# Mutations in a minibinder against holocytochrome c-type synthase

Target, holocytochrome c-type synthase: MDVVSNAAASSSNLNTQRQRSSIPIAASQLPQHQQDGADVWMYPSEQQFYNAMKRKGWDPAEPDMQRVVAIHNTVNERAWRHVLAWEALHAADCGQPPRLVRFQGRPSDFSPKARLLNMLGFKLPFDRHDWIVDRCGREVRYVIDFYSGAPQPGVPASMHLDVRPALDSLQAVWDRLRMQAGWVASGRWKDE

Starting minibinder: MLTEEQIDEIIDHLRERHGLLDASLEYVREALEDADEDDYFGFALVDKDGNTVPVYVYVGYLQ

Computed backbone of the complex, before any changes:
């Protein structure tokens, strides 16, 4: 998708308005204190999403586009909520809200965890994102694996997200250990 | 992995279209060194007026 791609071919039946996310922006080229805290990432419009799918060789139906965009936006909001849960481990050390600096879709590059799970018989994810999050001026990389849920009668297909800090640092290893210990101590693992 | 020529094409495209600071273009260049041809990005960049601009790059889509 291109920031200026709204000039691409359009359809009169698709919405061109973009929805605001809940995900705050941070530009890496500015010090934290010089950034406008009101800016958020904008989701693509129906028209932009449709055009991007067509460029990838897909033939989406225009009447489906409202639902497709709504699912996309909902999934990204869920992913951000998972990131916030991880960032809460650092609330004592960082009094600023986390912000998203950039993301990278890696559809052909499976994460090490996804590869291991696949060797154990689980399906591969259909997409992978890396999100770079600003934590008080420090960039933290998150890995997100997107898995399809099984369809059920009367229920739209679900999507399972696996969101975690990448193991780039000892802090990330420690965060994973702390989150795991909290999950065990809470007893939530018994419900799963 | 992208070639240096492919990265240069992306950077030149962004320079033409967005009025970005050189620091923003260097930030994009650094991120692209780790990219495959079917990767895509959203960047939060700074333009020459000091505004934060979200920029999306689909690597395999560039001419």
């Amino acid at each position: 998708m291109d920031v200026v791609s709204n000039a691409a071919a359009s359809s009169s039946n698709l919405n061109t308005q973009r929805q605001r996310s809940s995900i705050p922006i941070a530009a890496s080229q500015l010090p934290q204190h010089q950034q406008d805290g009101a800016d958020v990432w904008m989701y693509p419009s129906e028209q932009q999403f449709y055009n991007a799918m067509k460029r990838k060789g897909w033939d989406p139906a225009e009447p489906d586009m409202q639902r497709v965009v709504a699912i996309h936006n909902t999934v990204n909001e869920r992913a951000w909520r998972h990131v916030l849960a991880w960032e809460a481990l650092h609330a004592a050390d960082c009094g600023q809200p986390p912000r998203l600096v950039r993301f990278q879709g890696r559809p052909s590059d499976f994460s090490p965890k996804a590869r291991l799970l696949n060797m154990l018989g689980f399906k591969l994810p259909f997409d992978r994102h890396d999100w770079i999050v600003d934590r008080c001026g420090r960039e933290v990389r998150y890995v997100i694996d997107f898995y399809s849920g099984a369809p059920q009668p009367g229920v739209p297909a679900s999507m399972h997200l696996d969101v975690r800090p990448a193991l780039d640092s000892l802090q990330a290893v420690w965060d994973r250990l702390r989150m795991q210990a909290g999950w065990v101590a809470s007893g939530r693992w018994k419900d799963e | 992995m992208l070639t240096e020529e492919q990265i240069d094409e992306i950077i030149d495209h962004l320079r033409e279209r967005h009025g970005l600071l050189d620091a923003s273009l260097e930030y994009v260049r650094e991120a692209l060194e780790d990219a495959d041809e079917d990767d895509y990005f959203g960047f939060a960049l700074v333009d020459k007026d000091g505004n934060t601009v979200p920029v999306y790059v689909y690597v395999g889509y560039l001419q």

The structures and outcomes described here are predictions from a structural model, plausible but not confirmed by measurement.

## 1. G42A

Judged against the starting design, which is the first baseline, the G42A variant's predicted hold on the target is looser. Gly42, in the binder's first strand, forms a backbone hydrogen bond with target Phe103. Alanine keeps that bond and packs against target Trp41 and Phe103, but binder Tyr56 loses contact with Phe103. The added methyl may take up space better used by the tyrosine ring. Gly42 stays.

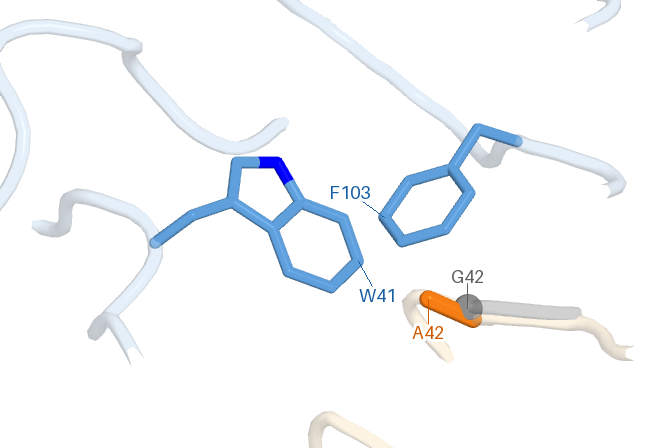
G42A beside target Trp41 and Phe103, with the old side chain in gray, the new one in orange and target residues in blue. In every panel, a dashed line is a polar contact in that particular model; a bond that most other predictions lack is treated as absent in the text.

## 2. S24L/F43R/A44V

The binder with S24L/F43R/A44V is expected to bind far less avidly than the baseline. Before mutation, Ser24 in its second helix grazes target Gln29, while first-strand Phe43 rests against target Arg102. Binder Ala44 contacts target Trp41 and pairs with the target backbone at Val101. The variant has no reliable docked position. Charge repulsion between the new Arg43 and target Arg102 could contribute, although the mutations cannot be separated. None is kept.

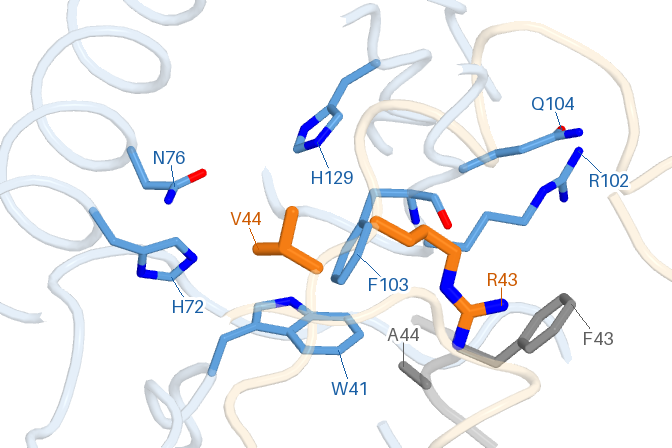
A44V and F43R, laid onto the earlier design's pose, near target Trp41, Arg102, Phe103 and Gln104.

## 3. Y27A/G42Q/Y56M

Following Y27A/G42Q/Y56M, the binder is predicted to bind much more weakly. In its second helix, Ala27 gives up the tyrosine's packing and hydrogen bond with target Arg102. In its second strand, Met56 contacts target Met1 and Asp2, whereas Tyr56 packs against target Trp41 and Phe103 and hydrogen-bonds to target Arg18 and the Met42 backbone. Binder Gln42 keeps its backbone bond and reaches target Met1, Trp41 and Phe103. These flexible side chains appear to be poor compensation for the lost rings, and the baseline stands.

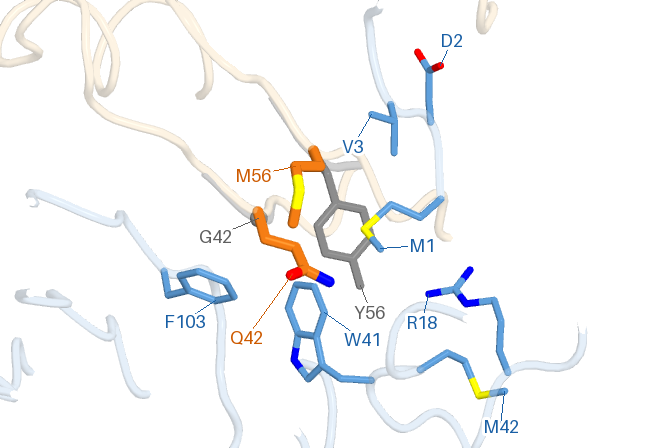
Y56M and G42Q among target residues including Met1, Asp2, Arg18, Trp41 and Phe103.

## 4. Y27F

If the binder undergoes Y27F, its complex with the target is expected to form less readily. Phenylalanine still lies against target Arg102, but loses the hydrogen bond to it and the contact with target Ser28. Because only a hydroxyl is removed, the result suggests that this polar patch needs more than an aromatic ring. Binder Tyr27 is retained.

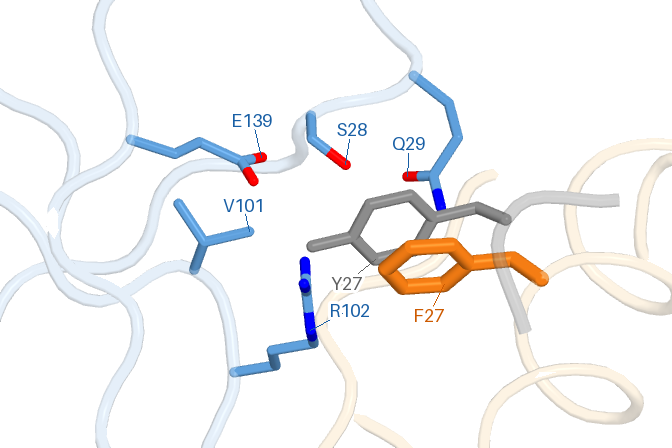
Y27F with target Ser28, Gln29, Val101, Arg102 and Glu139.

## 5. D34M/A44E/Y61R

On the modelled evidence, D34M/A44E/Y61R is a large loss for binding. In the baseline, second-helix Asp34 forms a salt bridge with target Arg106, and loop residue Tyr61 leans on target Arg55. The variant cannot be placed with confidence, so its contacts are unknown. Binder Glu44 would bring a charge close to target Trp41 and Val101, a nonpolar setting, and binder Arg61 would face a like charge. Either could be costly, and the set is discarded.

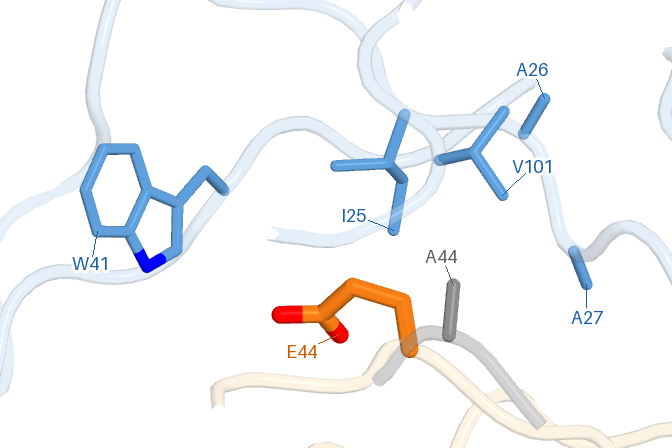
A44E with target Ile25, Ala26, Ala27, Trp41 and Val101.

## 6. F43V

Relative to the baseline, the F43V variant's computed hold on the target is far looser. Valine still touches target Arg102, while binder Tyr40 loses its packing against target Pro107. These modest contact changes do not fully explain so large an effect. A flat ring may cover the arginine side chain in a way that a short, branched group cannot. Binder Phe43 stays.

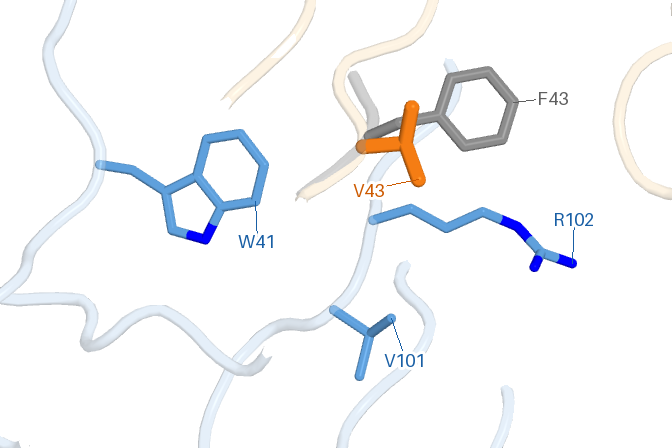
F43V with target Trp41, Val101 and Arg102.

## 7. Y27F/G42S/A44V

With Y27F/G42S/A44V, the binder is predicted to bind far less avidly than the baseline. No dependable arrangement of the complex emerges. Y27F, already unfavorable alone, removes the hydroxyl that bonds to target Arg102. The other mutations enlarge the residues that pair with the target backbone at Phe103 and Val101, which may keep the strands apart. Their separate shares are unknown, and the baseline is unchanged.

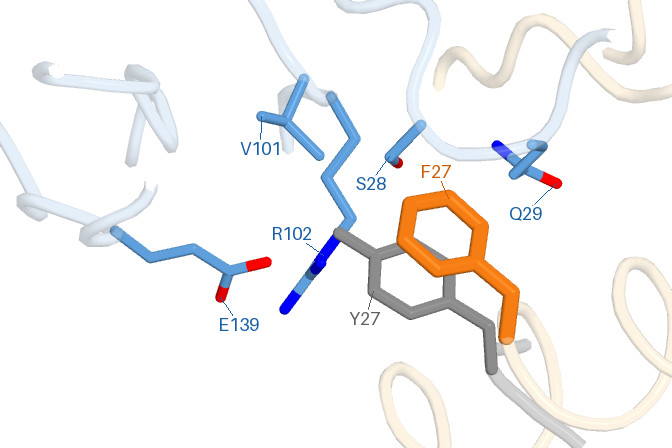
Y27F near target Ser28, Gln29, Val101, Arg102 and Glu139.

## 8. A44P/V46P/L62K

After A44P/V46P/L62K, modelled binding is much weaker. In the baseline, first-strand Val46 sits against target Gln29 and Leu30, while loop residue Leu62 has no consistent partner. The variant's placement is unresolved. Proline lacks an amide hydrogen and restricts the backbone, so at binder positions 44 and 46 it probably disrupts the strand that pairs with the target. The mutations are dropped.

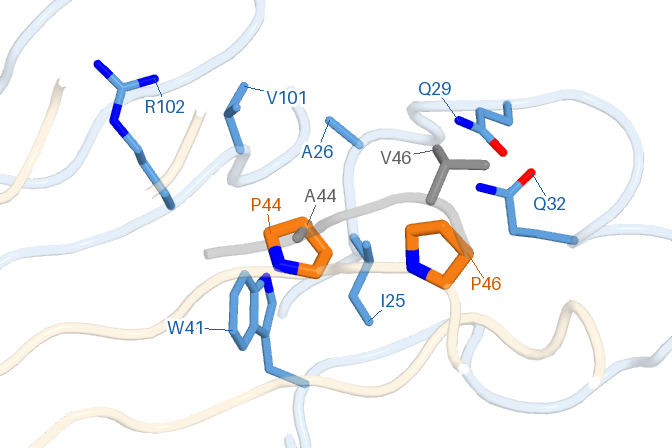
A44P and V46P among target residues including Ile25, Gln29, Trp41 and Val101.

## 9. P54M

With P54M, the complex is predicted to form more readily. Pro54, in the binder's second strand, contacts target Trp41; methionine keeps this contact and extends to target Leu100. Binder Ala23, Ala44 and Thr52 gain packing against target Gln29, Val101 and Asp39, respectively, although the salt bridge from binder Asp34 to target Arg106 disappears. A flexible nonpolar side chain plausibly suits this hydrophobic patch, and removing proline may also regularize the strand. This variant becomes the baseline.

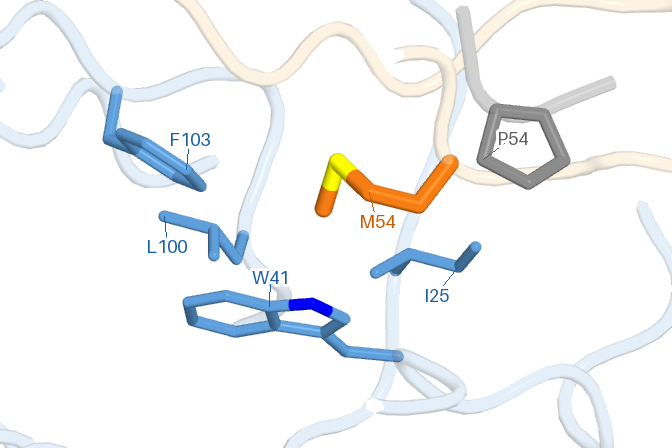
P54M with target Ile25, Trp41, Leu100 and Phe103.

## 10. L21T/A31V/T52L

As modelled, L21T/A31V/T52L is a gain for binding. In the binder's second helix, Val31 packs against target Arg102, which alanine only brushes. In its second strand, Leu52 keeps threonine's contacts with target Ile25 and Asp39 and adds target Ala26 and Ala27. Binder loop position 21 has no persistent target contact before or after. Fuller nonpolar packing at positions 31 and 52 is a likely explanation, though no mutation is isolated. All three join P54M in the new baseline.

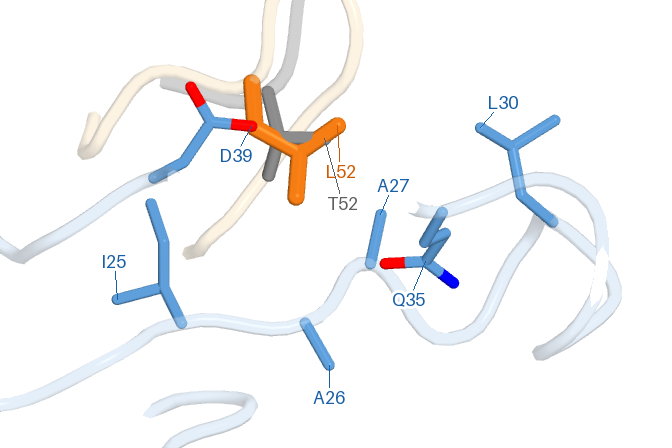
T52L with target Ile25, Ala26, Ala27, Leu30, Gln35 and Asp39.

## 11. G42A/A44Y/Y61Q

Against the updated baseline, the G42A/A44Y/Y61Q variant's predicted hold is far looser. Baseline Ala44 now packs against target Ile25 and Val101. Tyrosine also reaches target Leu100 and Arg102, but loses the backbone bond to Val101, suggesting that its bulk pries the strands apart. Binder Ala42 gains packing with target Phe103 as binder Tyr40 loses it, and binder Gln61 only skims target Arg55 and Lys56. Each mutation may contribute, and none is carried forward.

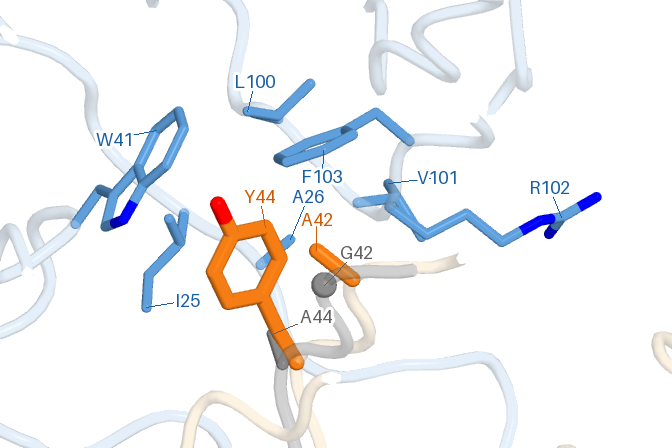
A44Y and G42A among target residues including Ile25, Leu100, Val101, Arg102 and Phe103.

## 12. V31Y/G42M/Y56N

The binder carrying V31Y/G42M/Y56N is expected to bind much less avidly than the baseline. Its Tyr31 adds a hydrogen bond to target Arg102, and its Met42 lies against target Trp41 and Phe103 with the backbone bond intact. Binder Asn56, however, loses the tyrosine's contacts, which in this baseline are a hydrogen bond to target Trp41 and packing with target Trp41, Pro44 and Phe103. A short polar side chain seems unable to span this aromatic patch, though crowding at binder position 42 may also matter. The baseline holds.

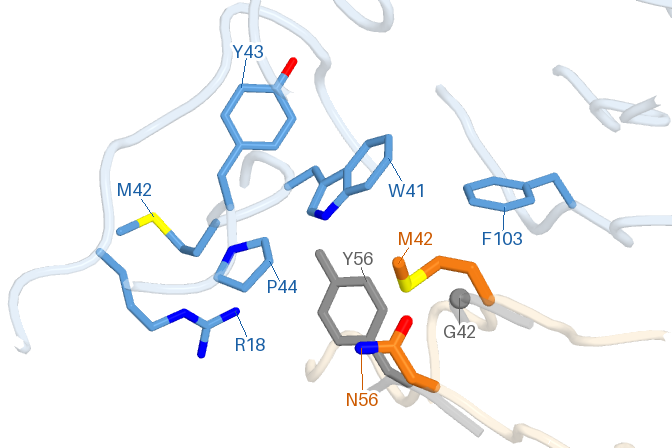
G42M and Y56N with target Arg18, Trp41, Met42, Tyr43, Pro44 and Phe103.

## 13. E33R

Following E33R, the binder is predicted to bind about as strongly as before. Neither glutamate nor arginine at this second-helix position makes lasting contact with the target, which probably explains why the charge reversal matters so little. The baseline keeps Glu33.

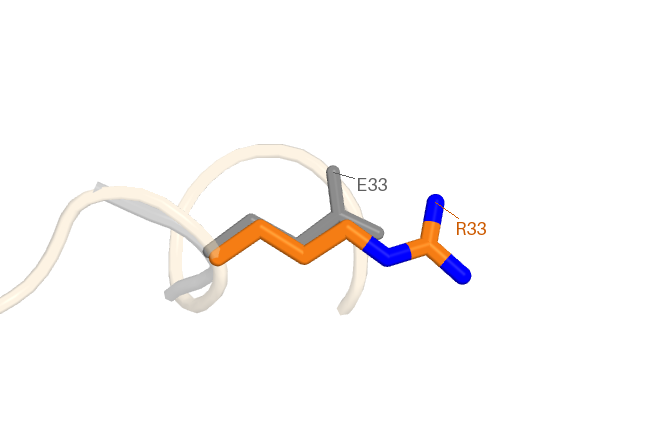
E33R, with no target residue close enough to be drawn.

## 14. A44F

If the binder acquires A44F, the complex is expected to form less readily. Phenylalanine adds contacts with target Trp41, Leu100 and Arg102 but, like tyrosine, forfeits the backbone bond to target Val101. Binder Ala23, Tyr40 and Leu52 also lose packing with target Gln29, Phe103 and Ala26, respectively. This single mutation suggests that close strand pairing is worth more here than extra side-chain contact. Binder Ala44 stays.

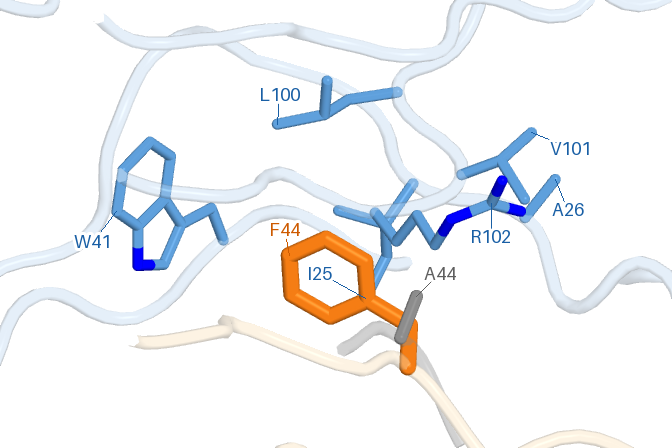
A44F with target Ile25, Ala26, Trp41, Leu100, Val101 and Arg102.

## 15. A23T/M54Y/Q63K

By prediction, A23T/M54Y/Q63K is a large loss for binding. In the binder's second helix, Thr23 makes only glancing contact with target Gln29, where alanine packs. Its terminal Lys63 loses glutamine's backbone hydrogen bond to target Arg55. Binder Tyr54 still meets target Trp41, but the binder shifts, and its Ser24 no longer bonds to target Gln29. A rigid ring may fit less easily than methionine, although the shift cannot be assigned to one mutation. The variant is not adopted.

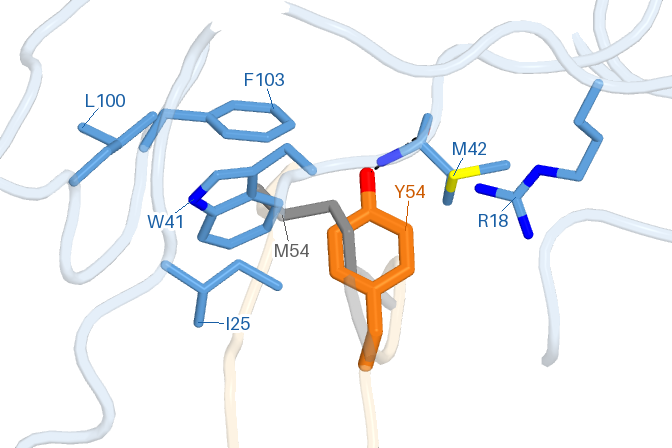
M54Y with target Arg18, Ile25, Trp41, Met42, Leu100 and Phe103.

## Final design and target preferences

The best design overall carries L21T/A31V/T52L/P54M. It is predicted to bind far better than the starting design, and its interface is modelled with confidence.

Final sequence: MLTEEQIDEIIDHLRERHGLTDASLEYVREVLEDADEDDYFGFALVDKDGNLVMVYVYVGYLQ

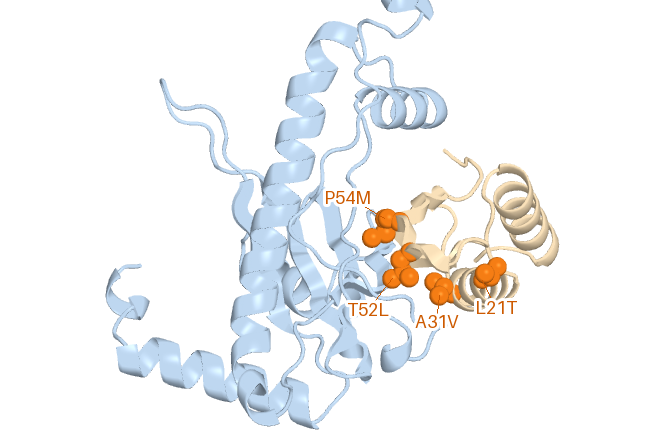
The whole final complex, with the target in pale blue, the binder in pale orange and side chains that differ from the start as orange spheres.

The predictions favor a binder strand whose Tyr40, Gly42 and Ala44 pair with the target backbone at Gly105, Phe103 and Val101. Positions 42 and 44 do best as glycine and alanine, since every variant enlarging either fares worse. Binder Tyr40 also hydrogen-bonds to target Asp127 and His129, though no mutation tests its importance.

Around this strand, the predictions favor aromatic Phe43 and hydroxyl-bearing Tyr27 against target Arg102, and flexible, nonpolar Met54 against target Trp41. On evidence from combined mutations only, they also favor binder Tyr56 across target Trp41 and Phe103, binder Leu52 along target Ile25 to Ala27, and binder Val31 beside target Arg102.

The changes they disfavor are added bulk at binder positions 42 and 44, loss of the ring at 43 or the hydroxyl at 27, and probably proline or charge within the pairing strand. Extra side-chain contacts appear to help only when the backbone pairing and the aromatic packing around it are preserved.